A binder for this HPt domain-containing protein, from an Alphaproteobacteria bacterium, had to cover a long helical surface on which aliphatic and aromatic side chains were interspersed with charged and polar ones. The chemical problem was to shield the greasy patches from water without burying polar groups that had no partner. No experimental affinity data stand behind this account; its structures and outcomes are all predictions.

Target sequence: MSNGNFTVKQQKMLRKAQRIIDEASLSYGDVLNQHILTLKTSLDKNDIQDAIRICHLINSQAGTFGWHLAGELSGWFKRVLIKQQQESGLNSTVSRLFMDSLNHMVKQDLRAESNAAVTLLRDLETALKSVSGSPDSSPLKR

Starting design, a 71-residue minibinder: SSSSESSSEKAANAKLYNMLEKAEAKLDKLIEEVEDDDDEDEDEETKLALLAILRKIKRRLQAYKREIKSQ

Backbone model:
């Protein structure tokens, strides 16, 4: 509606501004890679509380930068880690499955909802069921 | 424990924060160009609408900066 009144020059300014936002979203991928590396280190050290902290950070931060799948995966992993902390301690097989999914997401640049993102979440849910039974609230269940 | 926010994670956040500051400066220049534009083909309402959109984008950049700074 308002875009219908804009000149070609004004439209170019809007596209330039949007490109600035898009570049910030792309650059967040580097931050996300570092969070995932730190998360792996925490898990390797059996530091469940630090792993929960990093998952919470990604869960709360990533959506702002357009990395919605990262937010969903990390929120899911956070809930699983909290339950493990309260019960039997860190499960390395479950952690490997989540870490593989996070790395796949970043490697394949899966930022927002897509068929590939849904497939990744479904495959993870299936793998988790075969290892530990029904997982805590999957993003796919409504 | 203290290594969970180690130098490499802090460096990545600092790099992103600096990039966001540069992006905000570029957007401020665009806003100034629109504010200073005396193109007689543009009416005041259209100019104000463009400024509102650009300022909304600026608020999104500032939200990104707050997210990085809060962690």
């Amino acid at each position: 509606m308002s875009n219908g009144n804009f000149t070609v020059k004004q439209q170019k300014m809007l596209r330039k501004a949007q490109r600035i936002i898009d570049e910030a979203s792309l650059s967040y991928g580097d931050v996300l890679n570092q969070h995932i590396l730190t998360l792996k280190t925490s898990l390797d050290k059996n530091d469940i509380q630090d792993a929960i902290r990093i998952c919470h950070l990604i869960n709360s931060q990533a959506g702002t930068f357009g990395w919605h799948l990262a937010g969903e995966l990390s929120g899911w992993f956070k809930r699983v880690l909290i339950k493990q902390q309260q019960e039997s301690g860190l499960n390395s097989t479950v952690s490997r499955l989540f870490m593989d999914s996070l790395n796949h997401m970043v490697k394949q640049d899966l930022r927002a909802e897509s068929n590939a993102a849904v497939t990744l979440l479904r495959d993870l849910e299936t793998a988790l069921k075969s290892v530990s039974g029904s997982p805590d609230s999957s993003p796919l269940k409504r | 424990s203290s290594s969970s926010e180690s130098s490499s994670e802090k460096a990545a956040n600092a790099k992103l924060y600096n990039m966001l500051e540069k992006a905000e400066a570029k957007l401020d220049k665009l806003i100034e160009e629109v504010e200073d534009d005396d193109d007689e083909d543009e009416d005041e309402e259209t100019k104000l609408a463009l400024l509102a959109i650009l300022r909304k984008i600026k608020r999104r950049l500032q939200a990104y900066k707050r997210e990085i700074k809060s962690q």

The binder laid two helices, joined by an acidic loop, along this surface. Its residues near the loop met target Phe6, Gln10, Met13 and Leu14, while the far ends of the helices reached target Tyr28, Val31 and Phe65. Each trial was compared with the current lead, at first the starting design.

Trial 1 changed binder leucine 50 to lysine and gave a large predicted loss. In the second helix, Leu50 had rested against target Gln10 and Leu14; with lysine, the binder could not be placed reliably. The likely cause was a charge introduced where a fitted hydrocarbon side chain had been.

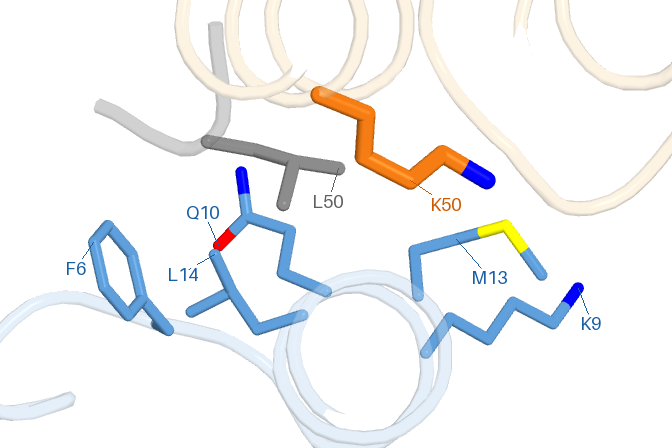
Binder leucine 50 to lysine near target Gln10, Met13 and Leu14, with the old side chain gray, the new one orange and target residues blue. Here and below, any dashes link polar atoms that lie close in one sampled model; the text counts only contacts that most of the models share.

Trial 2, leucine 16 to phenylalanine in the binder's first helix, brought a large predicted gain and became the current lead. The ring touched the same target residues as the leucine, Tyr28, Val31 and Phe65, so it probably filled this partly aromatic patch better. Elsewhere, binder Leu30 reached target Met13, and binder Tyr64 moved its hydrogen bond from the backbone of target Thr64 to that of Ser60.

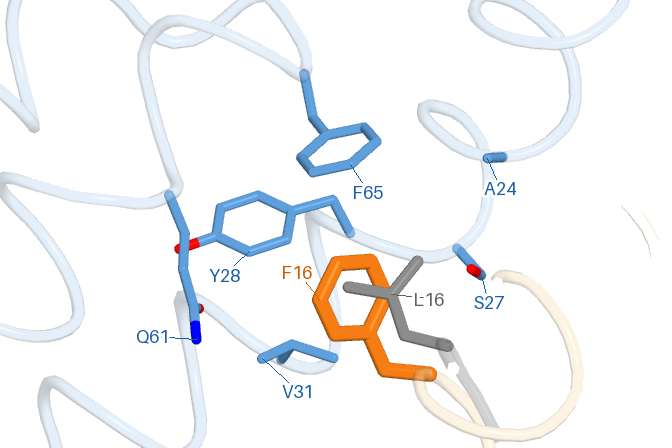
Binder leucine 16 to phenylalanine, with target Tyr28, Val31 and Phe65.

In trial 3, threonine 46 to serine in the second helix was predicted to be harmless, and the current lead stayed. Serine kept both the contact with target Phe6 and the hydrogen bond to target Gln10, suggesting that threonine's extra methyl group contributed little.

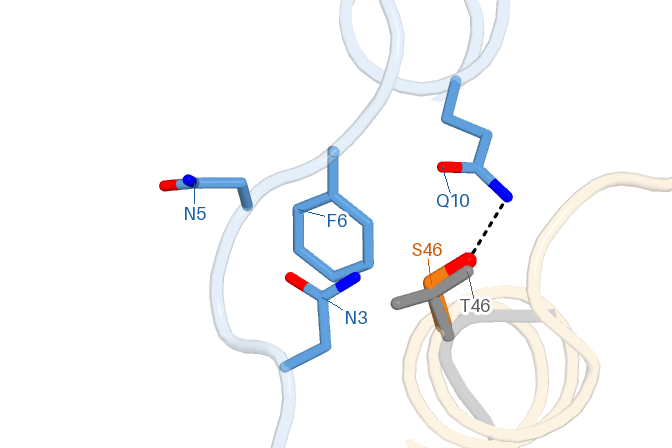
Binder threonine 46 to serine, beside target Phe6 and Gln10.

Trial 4 took binder leucine 50 to tryptophan, for a large predicted loss. Despite its size, tryptophan only grazed target Gln10 and Leu14, and binder Thr46 and Ala49 both came away from target Phe6. The indole apparently could not settle where leucine had, and disturbed the neighboring packing.

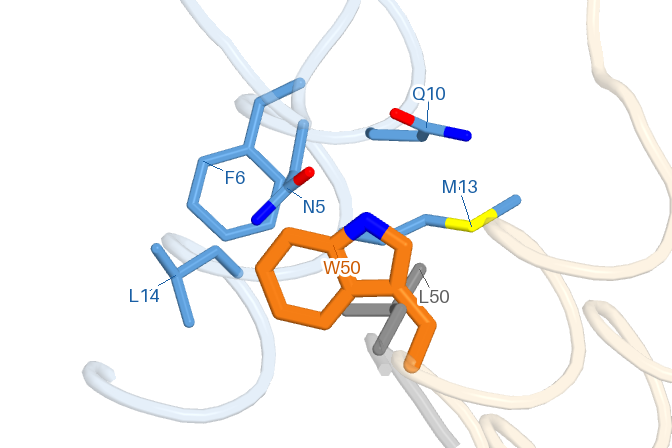
Binder leucine 50 to tryptophan, with target Phe6, Gln10 and Leu14.

Changing leucine 61 to methionine in the second helix, in trial 5, made no appreciable predicted difference and was not carried forward. Leucine had been in marginal contact with target Ile21 and Phe65, whereas methionine lay against Phe65. The cost of ordering a more flexible side chain may have offset the closer contact.

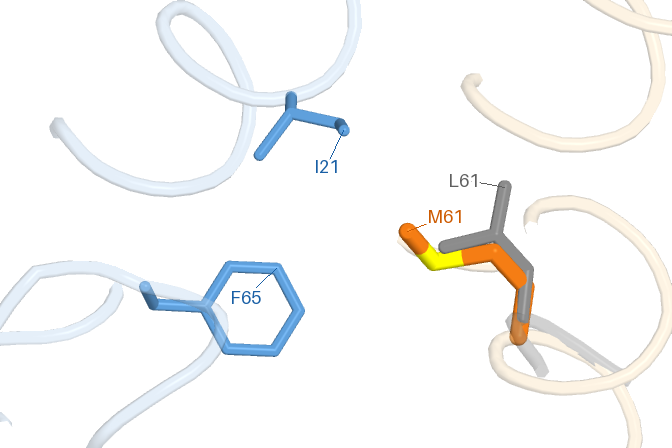
Binder leucine 61 to methionine, near target Ile21 and Phe65.

Trial 6, glutamate 33 to proline in the first helix, was predicted to be neutral and left the current lead in place. Glutamate had touched target Met13 and formed a salt bridge with target Lys16; proline made no lasting contact. Those interactions seemed dispensable, although a new salt bridge from binder Glu5 to target Lys45 may have compensated. Proline usually disrupts helices and was perhaps tolerated because the loop was close.

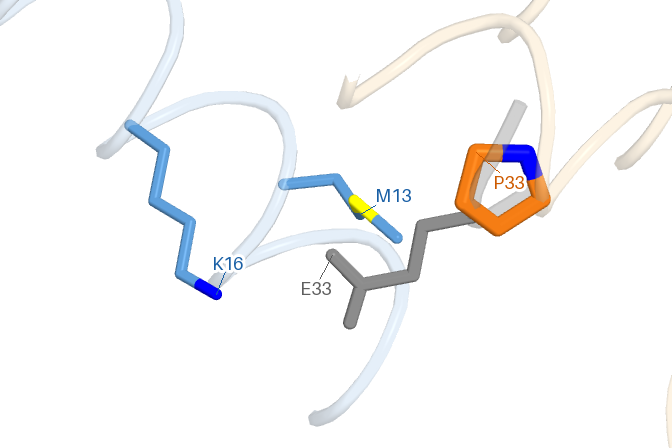
Binder glutamate 33 to proline, with target Met13 and Lys16.

Trial 7 changed binder glutamate 33 to lysine, with essentially no predicted effect, and was not adopted. Contact with target Met13 survived, but the salt bridge gave way to a positive charge close to target Lys16. That even a reversal was tolerated suggested an exposed pair, screened by water.

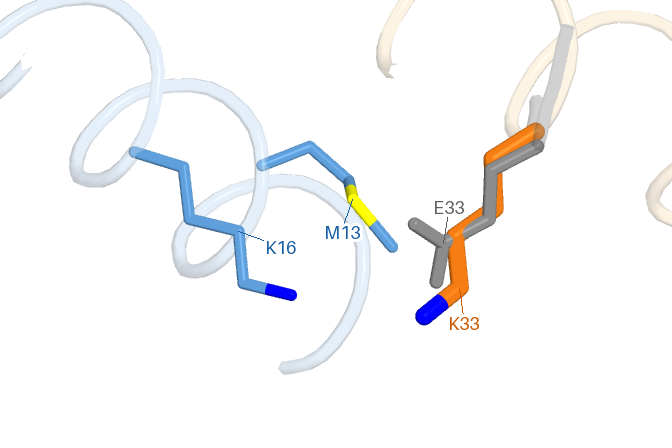
Binder glutamate 33 to lysine, with target Met13 and Lys16.

In trial 8, binder phenylalanine 16 to isoleucine was predicted to be very harmful. The ring had covered target Tyr28, Val31 and Phe65, and without it no dependable binding arrangement emerged. Isoleucine is also hydrophobic, but it is shorter and branches next to the backbone, so it probably could not fill the same space.

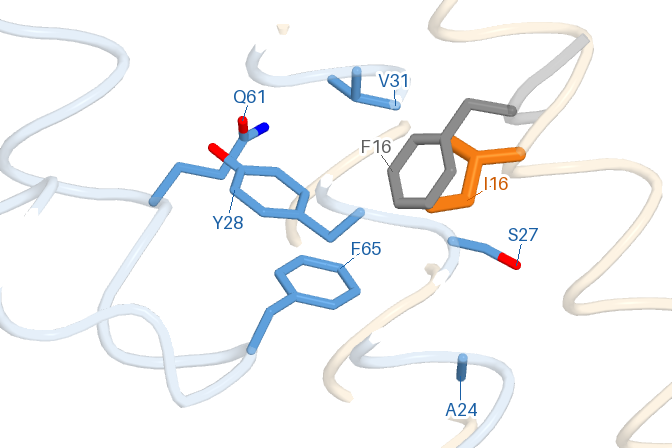
Binder phenylalanine 16 to isoleucine, near target Tyr28, Val31 and Phe65.

Binder phenylalanine 16 to valine, in trial 9, produced a large predicted loss. Valine still touched target Val31 and Phe65 but no longer reached Tyr28, and binder Tyr64 lost its packing and hydrogen bond with target Ser60. Taken with leucine and isoleucine, this pointed to a need for the reach and broad face of a ring.

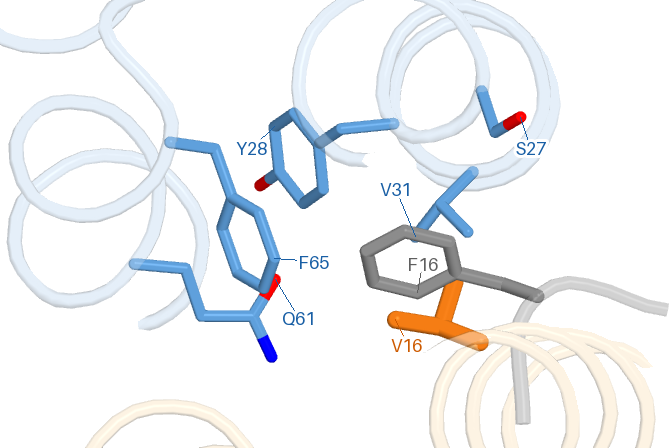
Binder phenylalanine 16 to valine, near target Tyr28, Val31 and Phe65.

Trial 10 changed leucine 30 to phenylalanine in the first helix, and the predicted loss was large. Leucine had nestled among target Met13, Lys16 and Ala17; the ring kept Lys16 and Ala17 but gave up Met13. A rigid, flat side chain seemed a poor match for this stretch of target helix.

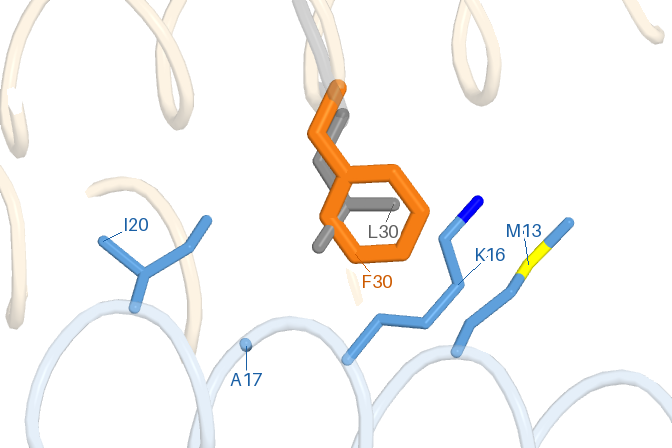
Binder leucine 30 to phenylalanine, with target Met13, Lys16, Ala17 and Ile20.

Trial 11, binder leucine 30 to lysine, was predicted to be strongly harmful. The packing against target Met13, Lys16 and Ala17 gave way to a complex with no trustworthy geometry. Lysine would have put a charge on a largely nonpolar surface, next to the like charge of target Lys16, and either could have contributed.

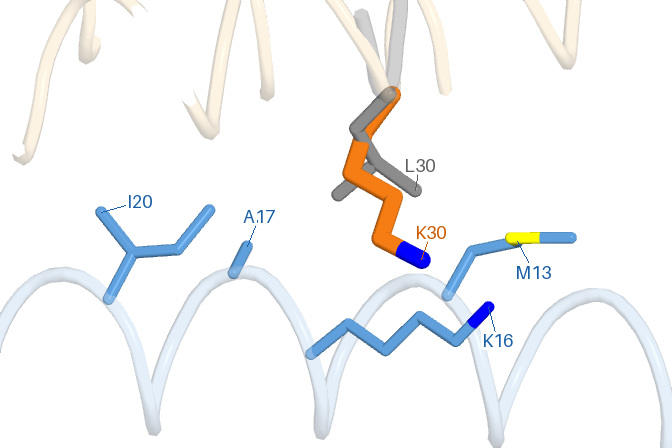
Binder leucine 30 to lysine, with the variant laid onto the earlier design's pose beside target Met13, Lys16 and Ala17.

In trial 12, aspartate 37 to tryptophan in the binder's loop left the prediction about level, so aspartate stayed. A salt bridge with target Lys9 was exchanged for packing against target Lys9, Gln10 and Met13. The loop evidently had room for bulk, but the new contacts seemed worth no more than the old charge pair.

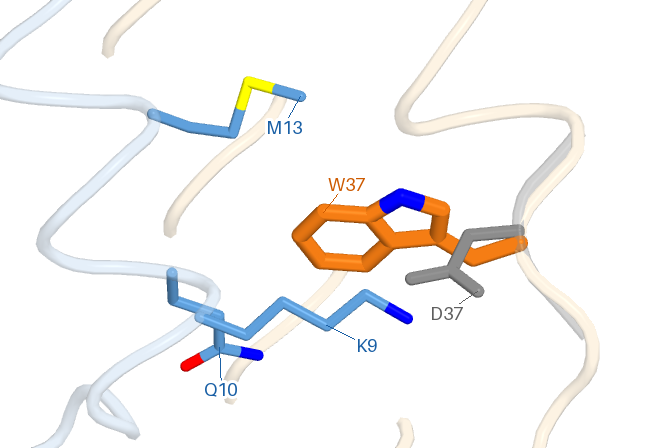
Binder aspartate 37 to tryptophan, with target Lys9, Gln10 and Met13.

Trial 13 took leucine 54 to aspartate in the second helix and gave a large predicted loss. Leucine had only brushed target Ala17, and aspartate held no steady contact, yet the whole binder shifted: its Phe16 left target Val31, and its Thr46 left target Phe6. Leu54 may have supported the packing between the binder's own helices, which a charged residue with poor helix propensity would upset.

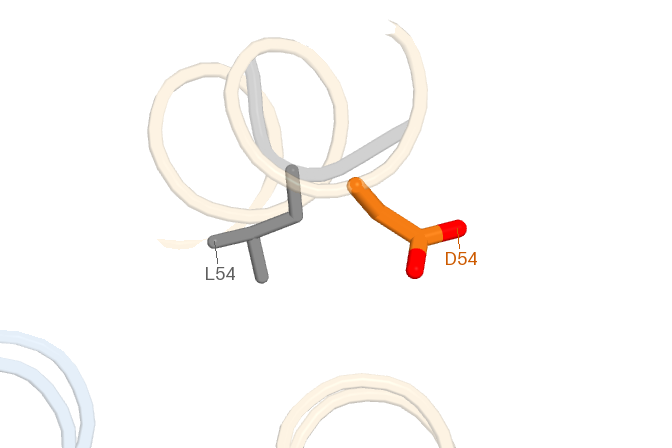
Binder leucine 54 to aspartate, with the old binder laid onto the new pose and no target residue close enough to draw.

Trial 14, tyrosine 64 to glutamate in the second helix, was predicted to be harmless but did not displace the current lead. Glutamate kept contact with target Gln61 and Phe65 and a hydrogen bond to target Thr64. It lost the ring's packing against target Ser60 and Thr64 and the hydrogen bond to the Ser60 backbone, which therefore appeared nonessential.

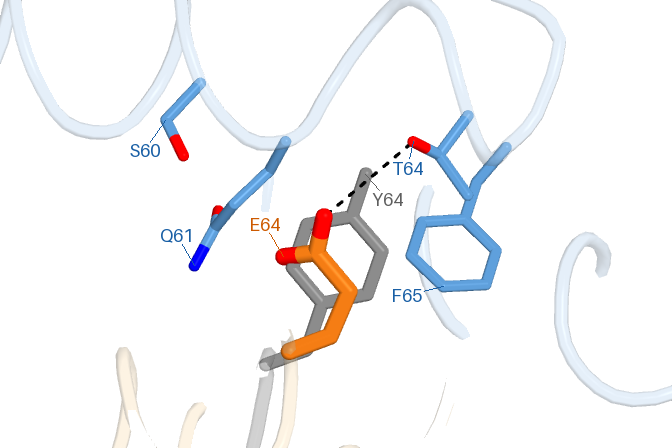
Binder tyrosine 64 to glutamate, with target Ser60, Gln61, Thr64 and Phe65.

Alanine 23 to phenylalanine in the first helix, in trial 15, led to a large predicted loss. Alanine had scarcely reached target Ile20, while the ring pressed against Ile20 and Ala24. However, binder Lys15 lost its salt bridge with target Asp30, and binder Ala49 lost target Phe6. Bulk in the middle of the interface probably acted as a wedge, altering the fit on both sides.

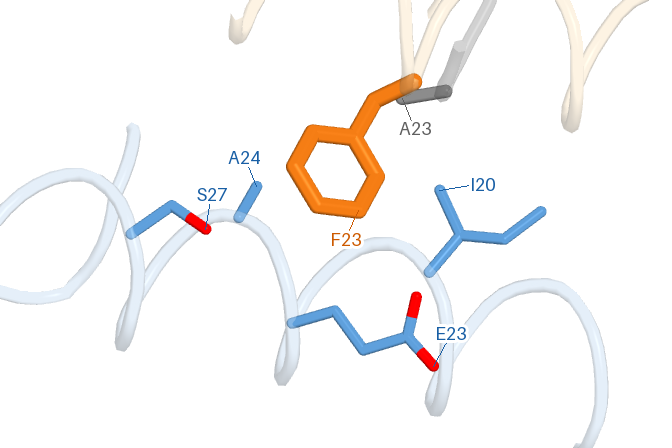
Binder alanine 23 to phenylalanine, near target Ile20, Glu23 and Ala24.

Trial 16 changed glutamate 42 to aspartate in the loop, with neither a predicted gain nor a loss, and was set aside. The shorter acid stayed against target Gln10 and added a hydrogen bond to target Thr7. Such a bond, if exposed, may do little more than replace one to water.

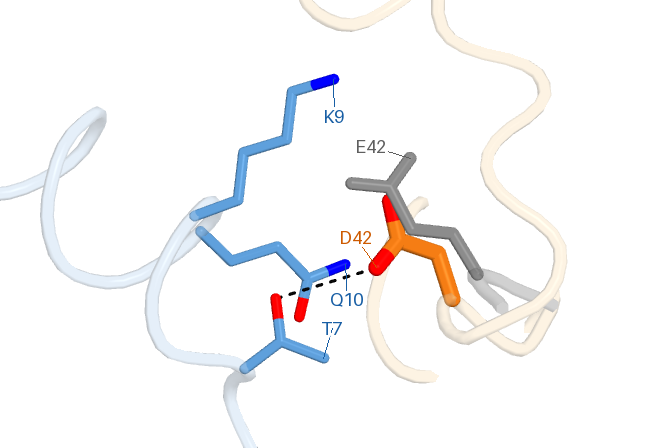
Binder glutamate 42 to aspartate, with target Thr7, Lys9 and Gln10.

In trial 17, binder glutamate 33 to phenylalanine was predicted to be neutral, and the current lead was retained. The ring preserved contact with target Met13 while giving up the salt bridge to target Lys16. With acid, base, proline and aromatic ring all faring alike, this position appeared to contribute little.

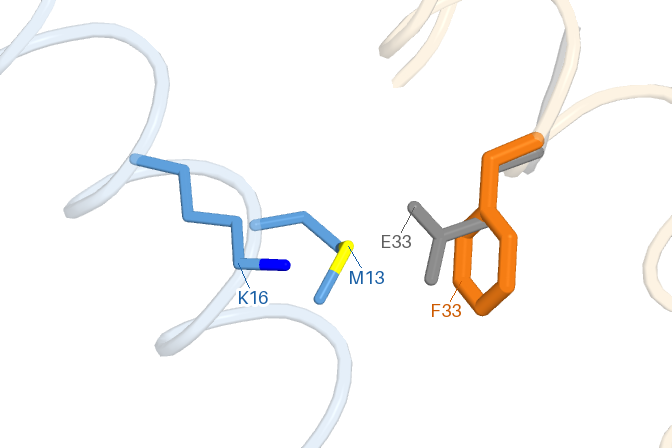
Binder glutamate 33 to phenylalanine, with target Met13 and Lys16.

Trial 18, binder leucine 50 to tyrosine, resulted in a large predicted loss. Tyrosine touched target Gln10 but lost Leu14, and binder Ala49 parted from target Phe6. As with lysine and tryptophan, the simplest reading was that this spot needed a compact, nonpolar side chain seated on target Leu14.

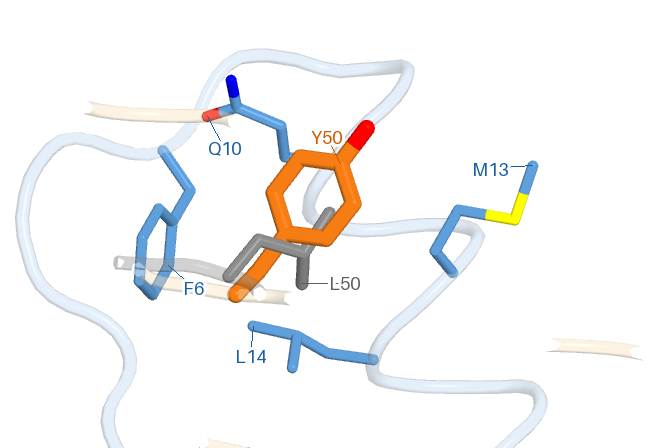
Binder leucine 50 to tyrosine, with target Phe6, Gln10 and Leu14.

Trial 19 changed asparagine 13 to tyrosine in the first helix, was predicted to be very helpful, and became the current lead. Asparagine had hardly reached target Val31 and His35. Tyrosine lay against target Val31, Gln34 and His35 and formed a hydrogen bond to His35, so a ring with a polar tip plausibly suited this mixed surface. Nearby, binder Phe16 gained contact with target Ser27 and binder Met19 with target Glu23, while the salt bridge from binder Lys15 to target Asp30 was lost.

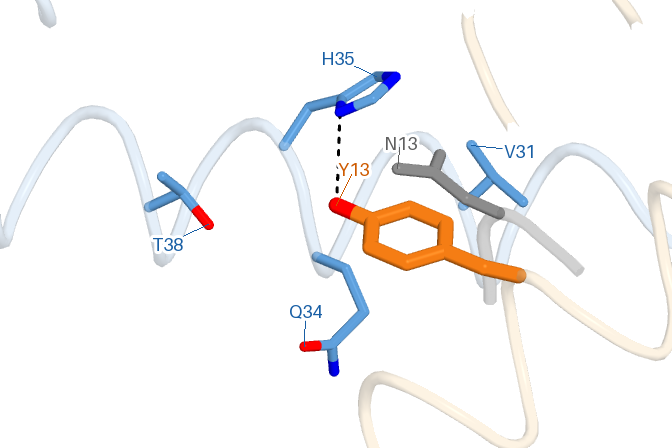
Binder asparagine 13 to tyrosine, with target Val31, Gln34 and His35.

The best design overall carried two edits, leucine 16 to phenylalanine and asparagine 13 to tyrosine. It showed a large predicted gain over the start, and its interface was modelled with confidence.

Final sequence: SSSSESSSEKAAYAKFYNMLEKAEAKLDKLIEEVEDDDDEDEDEETKLALLAILRKIKRRLQAYKREIKSQ

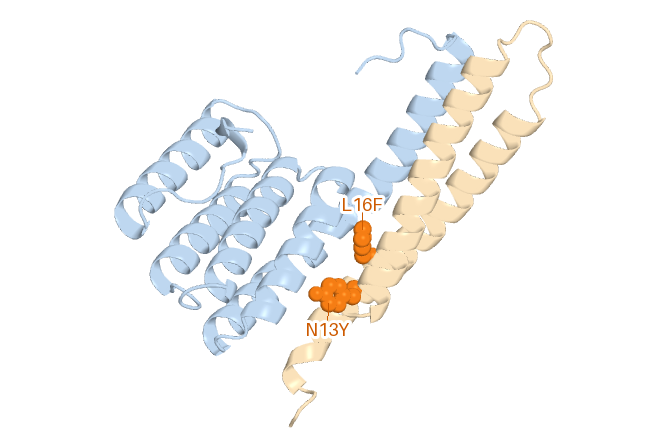
The whole final complex, with the target pale blue, the binder pale orange and the edited binder side chains, Tyr13 and Phe16, as orange spheres.

The predictions favored a binder anchored by neighboring aromatic residues on its first helix: phenylalanine at position 16 against target Tyr28, Val31 and Phe65, and tyrosine at position 13 against target Val31, Gln34 and His35. Toward the loop they favored leucine, at binder position 30 against target Met13, Lys16 and Ala17, and at position 50 against target Gln10 and Leu14. They also preferred a small residue at binder position 23 and a nonpolar one at 54, although each preference rested on a single substitution.

The binder edits to avoid, by these predictions, were smaller aliphatic side chains at 16, rings at 23, 30 or 50, and charges at 30, 50 or 54. Binder positions 33, 37, 42, 46, 61 and 64 accepted the substitutions tried without improving, even when a contact or hydrogen bond was added. Larger side chains raised predicted binding only around target Val31, so the predictions favored rings there and a close, compact fit along the target surface from Gln10 to Ala24.